Client: My target is a bacterial OmpH family outer membrane protein: MEVSTLKLLKTLVVATALTLAAPFSLAQAAEVKIGYVSVAEILKSAPQAEAASKRLEKEFAPRQRGLVEAQKKLRQSEEKLSKDSAVMGESQRRSLEGDIRNQARELKRTSDEFREDFNMRRNEELGKFQKEVLEVINGVAKEEGFDLIVNDGATLYVSPQVDVTKKVLGRLTSK

My starting nanobody is: EVQLVESGGGVVQPGGSLRLSCVASRIPFLFFPAAWYRQTPGNQRDWLATIKALEIEKYADSVKGRFTVSRDNAKNTVYLQMNSLRPEDTALYYCRDPNNDYWGQGTLVTVSS

The two are predicted to dock like this:
């Protein structure tokens, strides 16, 4: 009874060792296909990147014009104080100084708000574009059998056969 | 009126490098299109590079590979890194906001041998 179970366990261990060897054979059978894409060239050329850039410019242009006008008003008030302070009444001078402080505070507040809002919107547009580009790259990788696609990084040499930048751009342009 | 102030110009030998800066005063002005131009006496201003809202960089053929435009929105500053400078790069360099047609006063770059 005990000898039979020991023989069965020894047989099972030998059979298990043979089945574990099969994964090594699969790991040695395939070459890795590596592709390259220039994300910088895609950014320069893709119509979606240009469109996103134009949306941001259009969205923020009115606010930027408002900031320019506020700066102009502040500069005019500062110039008036500088030129006319010696001939102003004390009450008039104090009122103008108060206006200058309020204008400067408001200009700083609205400029900081603009900066924060613009950064948020830029990151949102860039994220949408990068996601779209990644989807196209994944499609190309699947079709062409690439196991890895690398970007501009520390790449020193790229042969034409592995560079899929134009193919990716072609798909972005046809959408 | 927005003031754009260029700096970083100077005298450099051929093959040298300079980094130009353009700062907009008080307001966030250079967050989207900003451009670099240069001018020699008696000539029109030549476009060199533009940086757009998503950091999209465009270059004139004459400077592609040698010049790099970049920006730091936190500092309200646009940069032009100029490498492998040649005597023909000697000029007065301007930054511009093409949307509002504002220009800086210029910074002089002299490449002499």
């Amino acid at each position: 009874m005990e000898v039979s179970t020991l023989k069965l366990l020894k047989t099972l261990v030998v059979a298990t060792a043979l089945t574990l060897a099969a994964p090594f054979s699969l790991a040695q059978a395939a070459e890795v296909k590596i592709g390259y894409v220039s994300v910088a060239e895609i950014l320069k050329s893709a119509p979606q990147a240009e469109a996103a850039s134009k949306r941001l410019e259009k969205e923020f242009a009115p606010r930027q014009r408002g900031l320019v006008e506020a700066q102009k008003k502040l500069r005019q008030s500062e110039e008036k104080l500088s030129k006319d302070s010696a001939v102003m009444g004390e009450s008039q001078r104090r009122s103008l100084e108060g206006d200058i402080r309020n204008q400067a505070r408001e200009l700083k507040r609205t400029s900081d708000e603009f900066r924060e809002d613009f950064n948020m919107r830029r990151n949102e547009e860039l994220g949408k574009f990068q996601k779209e580009v990644l989807e196209v790259i994944n499609g190309v990788a699947k079709e062409e059998g690439f196991d890895l696609i690398v970007n501009d990084g520390a790449t020193l040499y790229v042969s034409p056969q592995v560079d899929v930048t134009k193919k990716v751009l072609g798909r972005l342009t046809s959408k | 009126e927005v003031q754009l102030v260029e700096s970083g110009g100077g005298v450099v030998q051929p093959g040298g490098s300079l980094r130009l800066s353009c700062v907009a005063s008080r307001i966030p002005f250079l967050f989207f299109p900003a451009a670099w131009y240069r001018q020699t006496p008696g000539n029109q201003r030549d476009w060199l590079a533009t940086i757009k809202a998503l950091e999209i960089e465009k270059y004139a053929d004459s400077v592609k590979g040698r010049f790099t435009v970049s920006r730091d929105n936190a500092k309200n500053t646009v940069y032009l890194q100029m490498n492998s400078l040649r005597p023909e790069d000697t000029a007065l360099y301007y930054c511009r906001d093409p949307n509002n047609d504002y220009w800086g006063q210029g910074t002089l770059v002299t490449v002499s041998s």

Where does it sit?

Consultant: On a helical surface mixing hydrophobic and charged side chains. All structures and outcomes here are computed predictions, not measurements. Numbering is sequential along each chain, without an antibody scheme, and substitutions are always in the binder.

Client: In CDR1, Phe31 rests against target Phe114, Arg115 and Phe118. Which direction does binding move with Phe31Leu?

Consultant: Nowhere; the prediction stays flat. Leucine loses the arginine but keeps both phenylalanines, suggesting a ring is unnecessary here.

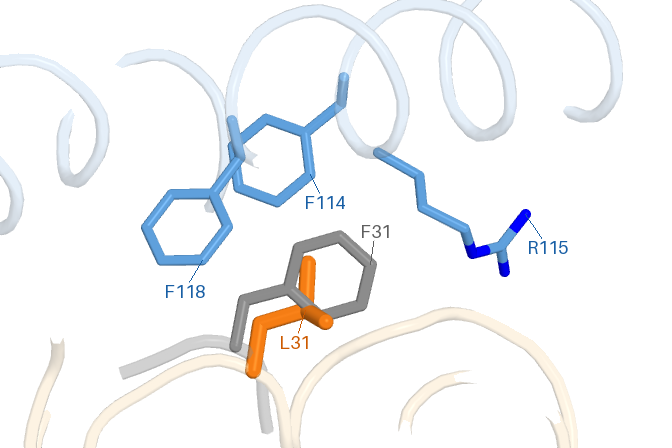
Phe31Leu beside target Phe114, Arg115 and Phe118, with the old side chain gray, the new orange and the target blue. These views use one predicted model apiece and draw its polar contacts as dashes; some don't hold up in repeat predictions, and the text doesn't count them.

Client: In CDR2, Ala53 touches target Ser53 and hydrogen-bonds to it through its backbone, while Ile56 touches target Ala49. Is the binder improved by Ala53Val with Ile56Ser?

Consultant: It appears not; predicted binding worsens sharply. The mutant finds no reliable placement, so contacts cannot explain the loss or single out either substitution.

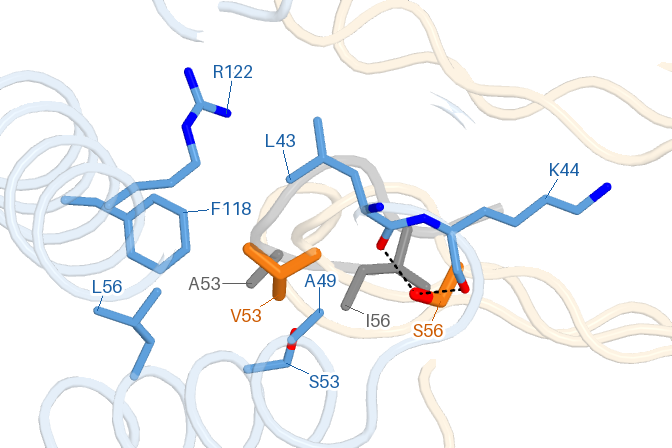
Ala53Val and Ile56Ser near target Ala49, Ser53 and Leu56.

Client: With those original contacts at Phe31 and Ala53, how does Phe31Tyr plus Ala53Ser change affinity?

Consultant: The pair is predicted to lower it. Tyrosine keeps the same partners, and the new serine hydrogen-bonds to target Ser53 and Glu57. However, binder Phe29 loses target Val68, and binder Phe32 trades target Phe118 for Ala61. Lost packing may outweigh the new bonds.

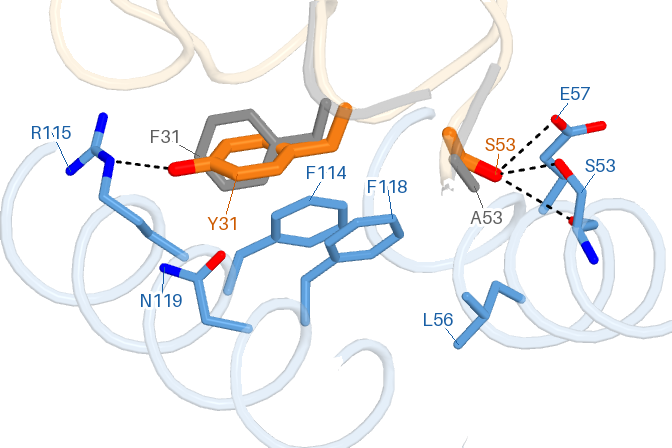
Phe31Tyr and Ala53Ser near target Ser53, Glu57, Phe114 and Phe118.

Client: CDR1's Arg26 forms a salt bridge with target Glu78. How would you describe the impact of Arg26Thr?

Consultant: Negligible, by prediction. Threonine hydrogen-bonds to target Gln71 instead, which may compensate.

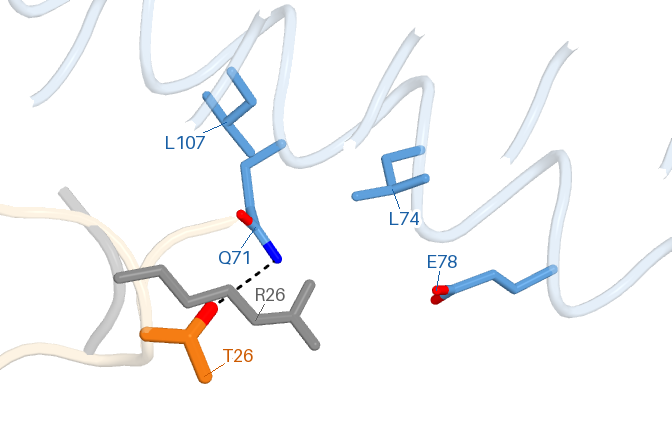
Arg26Thr near target Gln71 and Glu78.

Client: Ala53 meets target Ser53, and neighboring Leu54 nestles among target Ala52, Leu56, Arg122 and Leu126. What's the outcome of Ala53Arg with Leu54Tyr?

Consultant: A large reduction in predicted binding. No dependable pose emerges. Two enlarged side chains might crowd the site, but there are no contacts to confirm that.

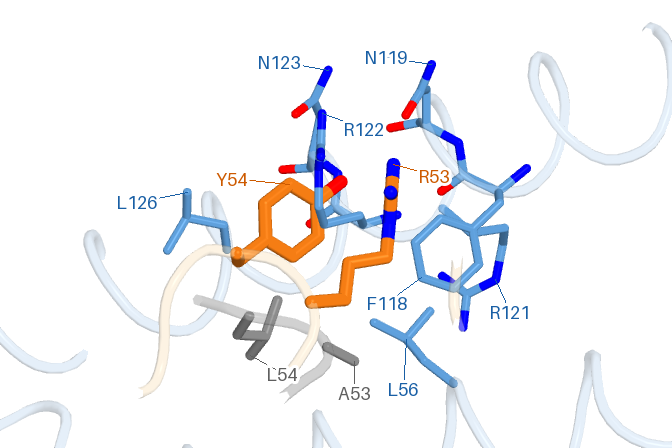
Ala53Arg and Leu54Tyr, laid onto the earlier pose, near target Leu56, Arg122 and Leu126.

Client: Back to Phe31, against target Phe114, Arg115 and Phe118. Is Phe31Val likely to make the binder stickier?

Consultant: No, predicted binding is about unchanged. Valine makes no lasting contact, so this position apparently contributes little. The starting design remains the incumbent.

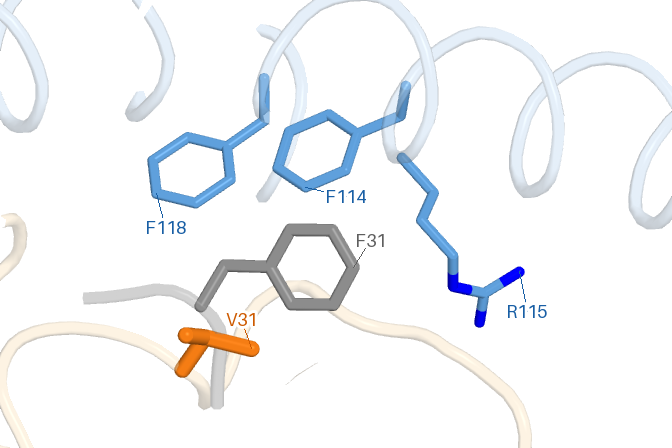
Phe31Val near target Phe114, Arg115 and Phe118.

Client: CDR1's Pro28 lies against target Leu67, Ser111 and Phe114. Which direction does binding move with Pro28Asp?

Consultant: Upward, in the prediction, making this mutant the incumbent. Aspartate forms a salt bridge with target Lys108 and a backbone hydrogen bond to Arg115, while binder Phe29 picks up target Leu67 and Phe114. A negative charge probably suits this basic patch.

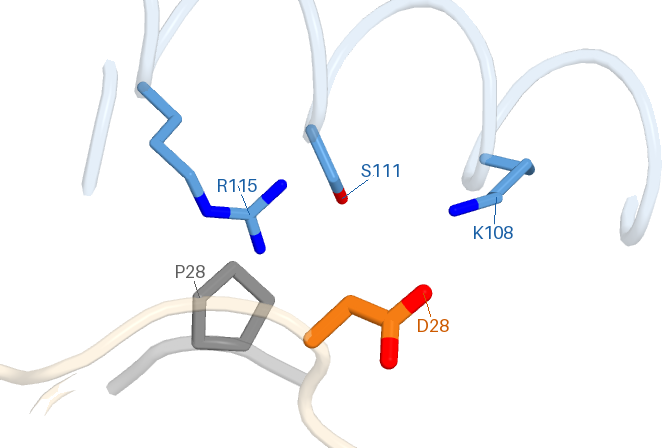
Pro28Asp near target Lys108, Ser111 and Arg115, with the old binder laid onto the new pose.

Client: CDR3's Asn99 hydrogen-bonds to target Gln64, Arg65 and the Ala61 backbone. Is the binder improved by Asn99Asp?

Consultant: It appears not; modelled binding is far worse. Those bonds disappear, and aspartate sits near target Glu57. Losing the amide's hydrogen-bond donor and bringing like charges together probably both hurt.

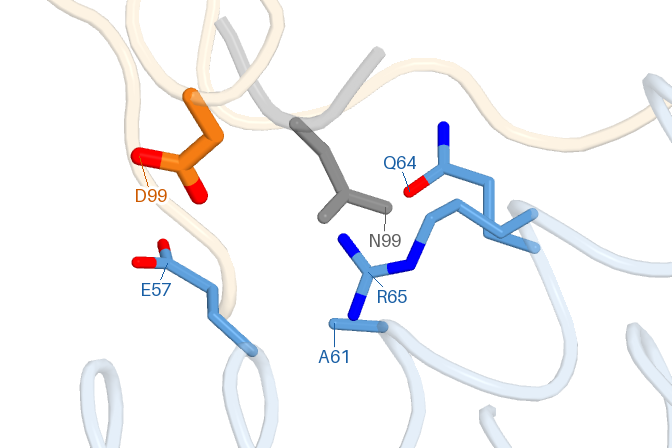
Asn99Asp near target Glu57, Ala61, Gln64 and Arg65.

Client: Next door, Asn100 touches target Arg65 and Val68. How does Asn100Phe change affinity?

Consultant: It lowers predicted affinity. The ring meets target Gln64 and Arg65. Despite gains elsewhere, binder Phe29 loses target Gln64, and binder Arg26 and Asp28 lose backbone hydrogen bonds, suggesting the bulk unsettles CDR1.

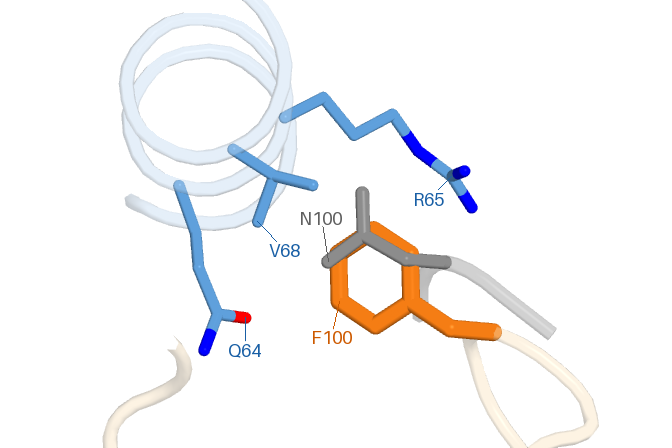
Asn100Phe near target Gln64, Arg65 and Val68.

Client: CDR2's Glu55 now has no stable partner, and Ile56 touches target Ala49. How would you describe the impact of Glu55Gly with Ile56Asn?

Consultant: Positive, by prediction, and both join the incumbent. Asparagine contacts target Lys44 and Ala49 and hydrogen-bonds to target Glu50 and Ser53, while glycine only grazes the surface. The amide plausibly suits this polar patch and glycine may ease the loop's turn, but their contributions cannot be separated.

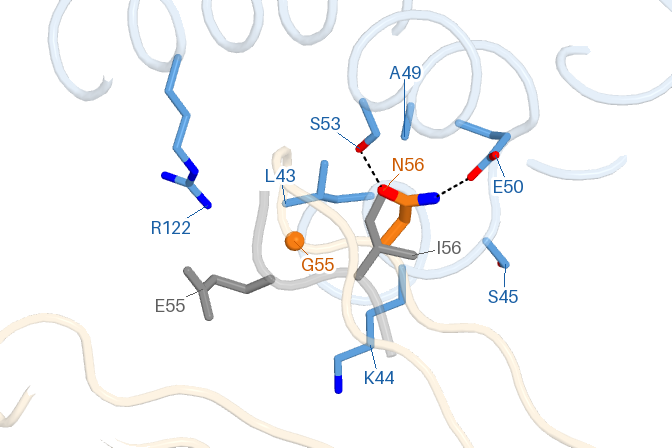
Glu55Gly and Ile56Asn near target Lys44, Ala49, Glu50 and Ser53.

Client: Leu54 now sits among target Leu43, Ala49, Ala52, Ser53, Glu125 and Leu126, its backbone bonding to target Ser53 and Arg122. What's the outcome of Leu54Ile?

Consultant: A steep reduction in computed binding. Isoleucine gains target Leu56 but loses Leu43, Glu125 and the Arg122 bond. Branching nearer the backbone probably fits this pocket poorly.

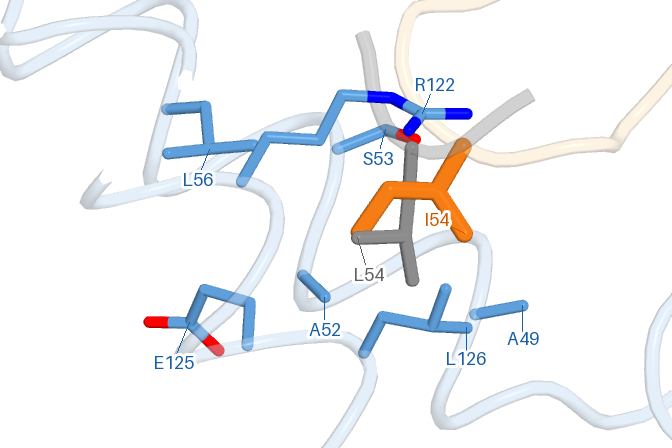
Leu54Ile near target Ala49, Leu56, Arg122 and Leu126.

Client: CDR1's Phe32 now touches only target Phe118. Is Phe32Leu likely to make the binder stickier?

Consultant: Yes, it is predicted to be stickier and becomes the incumbent. Leucine keeps target Phe118 and adds Phe60, Ala61 and Gln64, while binder Leu30 gains a backbone hydrogen bond to target Gln64. The smaller side chain seems to settle better between the helices.

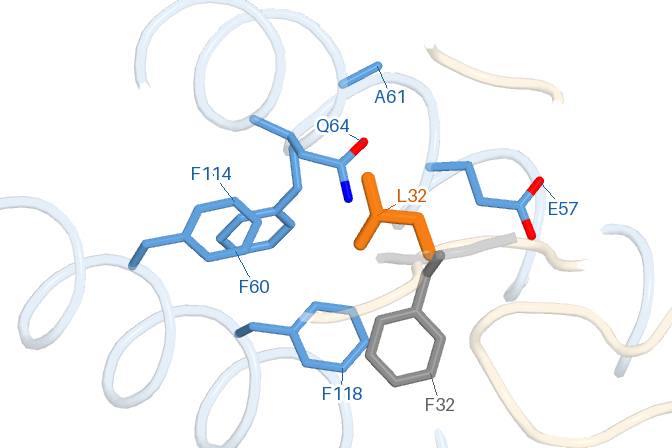
Phe32Leu near target Phe60, Ala61, Gln64 and Phe118.

Client: Besides that bond, Leu30 leans on target Phe114 and Phe118. Which direction does binding move with Leu30Ile?

Consultant: The prediction stays essentially flat. Isoleucine keeps the bond and target Phe118, exchanging Phe114 for Arg115, apparently an even trade.

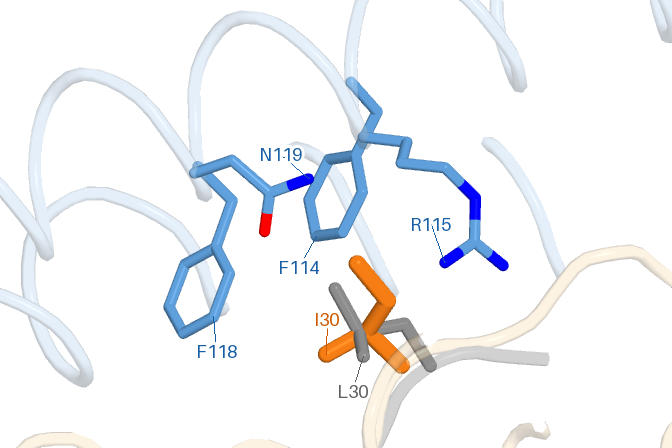
Leu30Ile near target Phe114, Arg115 and Phe118.

Client: Ala53 now touches target Leu56, Glu57 and Phe118, with backbone bonds to Glu57 and Arg122. Binder Asn100 hydrogen-bonds to target Gln64. Is the binder improved by Ala53Val with Asn100Phe?

Consultant: It appears not; predicted binding worsens. Valine adds target Ser53, and phenylalanine covers target Gln64, Arg65 and Val68, but both positions lose their hydrogen bonds. The extra packing probably fails to repay that.

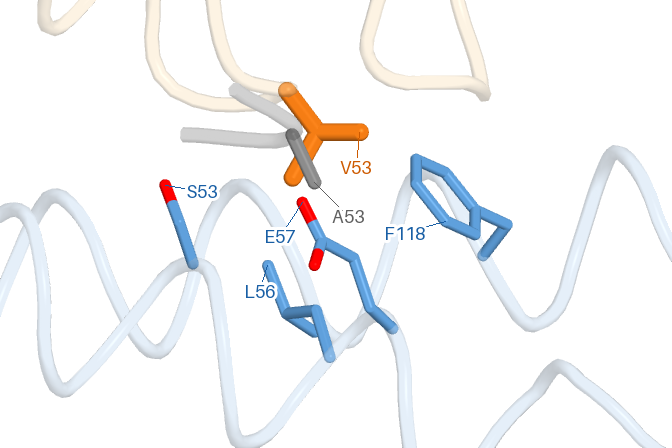
Ala53Val near target Ser53, Leu56, Glu57 and Phe118.

Client: How does Asn100Phe alone change affinity, replacing the asparagine bonded to target Gln64?

Consultant: It lowers predicted affinity greatly. The binder adopts a different pose, with the ring on target Gln71 and Lys72. Phenylalanine seems hard to accommodate here, and the preceding loss need not be valine's doing.

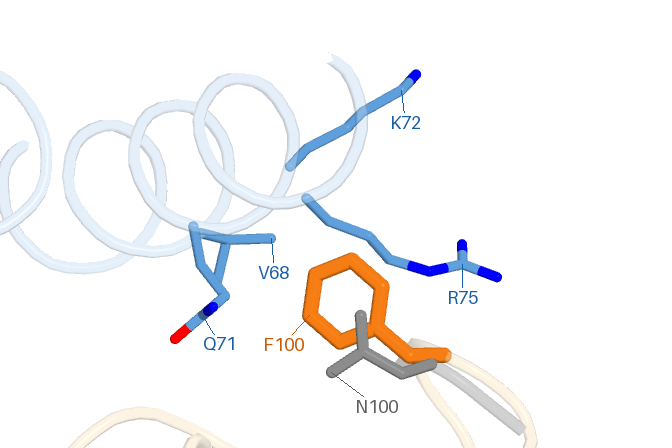
Asn100Phe near target Gln71 and Lys72, with the old binder laid onto the new pose.

Client: Leu32 contacts target Phe60, Ala61, Gln64 and Phe118. How would you describe the impact of Leu32Tyr?

Consultant: Negative, by prediction. Tyrosine retains only target Phe118, like the earlier phenylalanine, and binder Leu30 loses its backbone bond. An aromatic ring is probably too bulky to seat as leucine does.

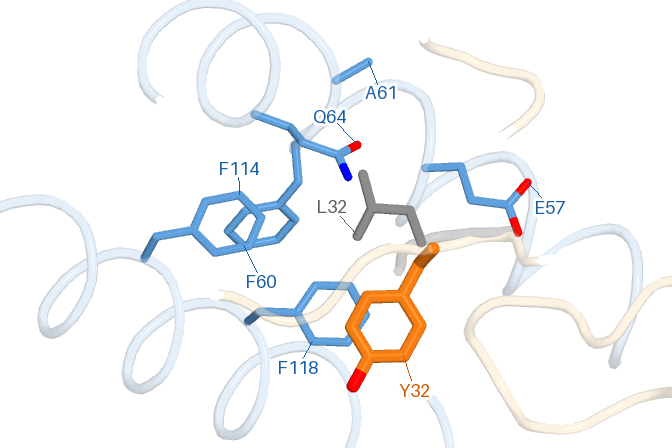
Leu32Tyr near target Phe60, Ala61, Gln64 and Phe118.

Client: CDR1's Ile27 touches target Gln71. What's the outcome of Ile27Thr?

Consultant: No meaningful shift in predicted binding. Threonine's backbone hydrogen-bonds to target Arg115, while binder Asp28 loses the salt bridge it has with that arginine in the incumbent. The effects may cancel.

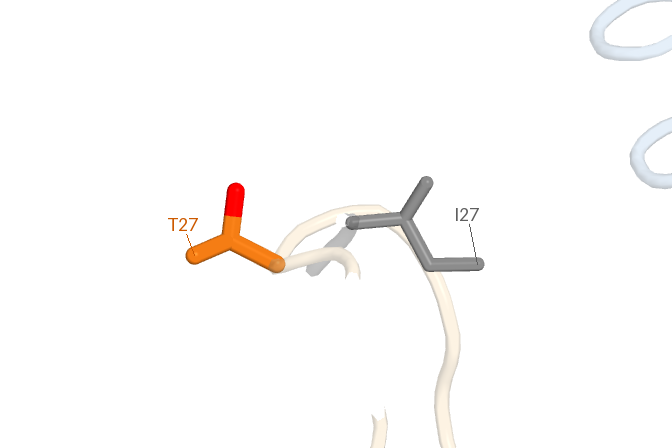
Ile27Thr, with the old binder laid onto the new pose and no target residue close enough to draw.

Client: Which design is best overall?

Consultant: The incumbent carrying Pro28Asp, Phe32Leu, Glu55Gly and Ile56Asn, which has a confidently modelled interface and is predicted to bind far better than the start: EVQLVESGGGVVQPGGSLRLSCVASRIDFLFLPAAWYRQTPGNQRDWLATIKALGNEKYADSVKGRFTVSRDNAKNTVYLQMNSLRPEDTALYYCRDPNNDYWGQGTLVTVSS

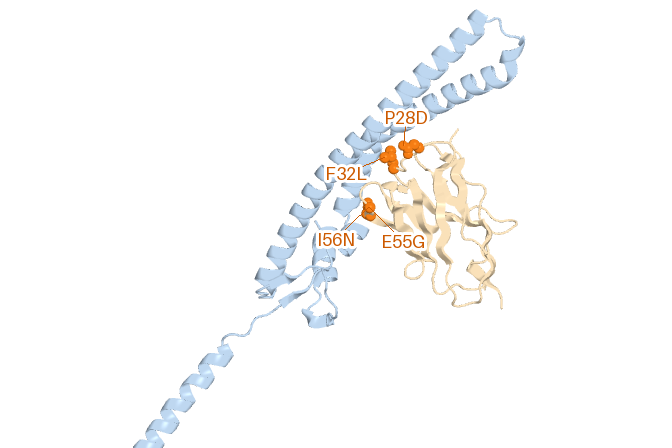
The final complex, with the target pale blue, the binder pale orange and the substituted side chains as orange spheres.

Client: What does this target want from a binder?

Consultant: In CDR1, the predictions favor aspartate at 28, facing the target's Lys108 and Arg115 patch, and leucine at 32, reaching target Phe60 and Phe118. Binder Phe29 and Leu30 add hydrophobic packing. In CDR2, they favor a small alanine at 53, leucine at 54 against target Leu43 and Leu126, and glycine at 55 paired with a hydrogen-bonding asparagine at 56. In CDR3, they favor keeping asparagine at 99 and 100.

Binder positions 26, 27, 30 and 31 tolerate the single substitutions tried. The predictions argue against aromatic rings at 32 or 100, isoleucine at 54 and negative charge at 99. Every mutant enlarging position 53 also fares worse, although each carries a second substitution.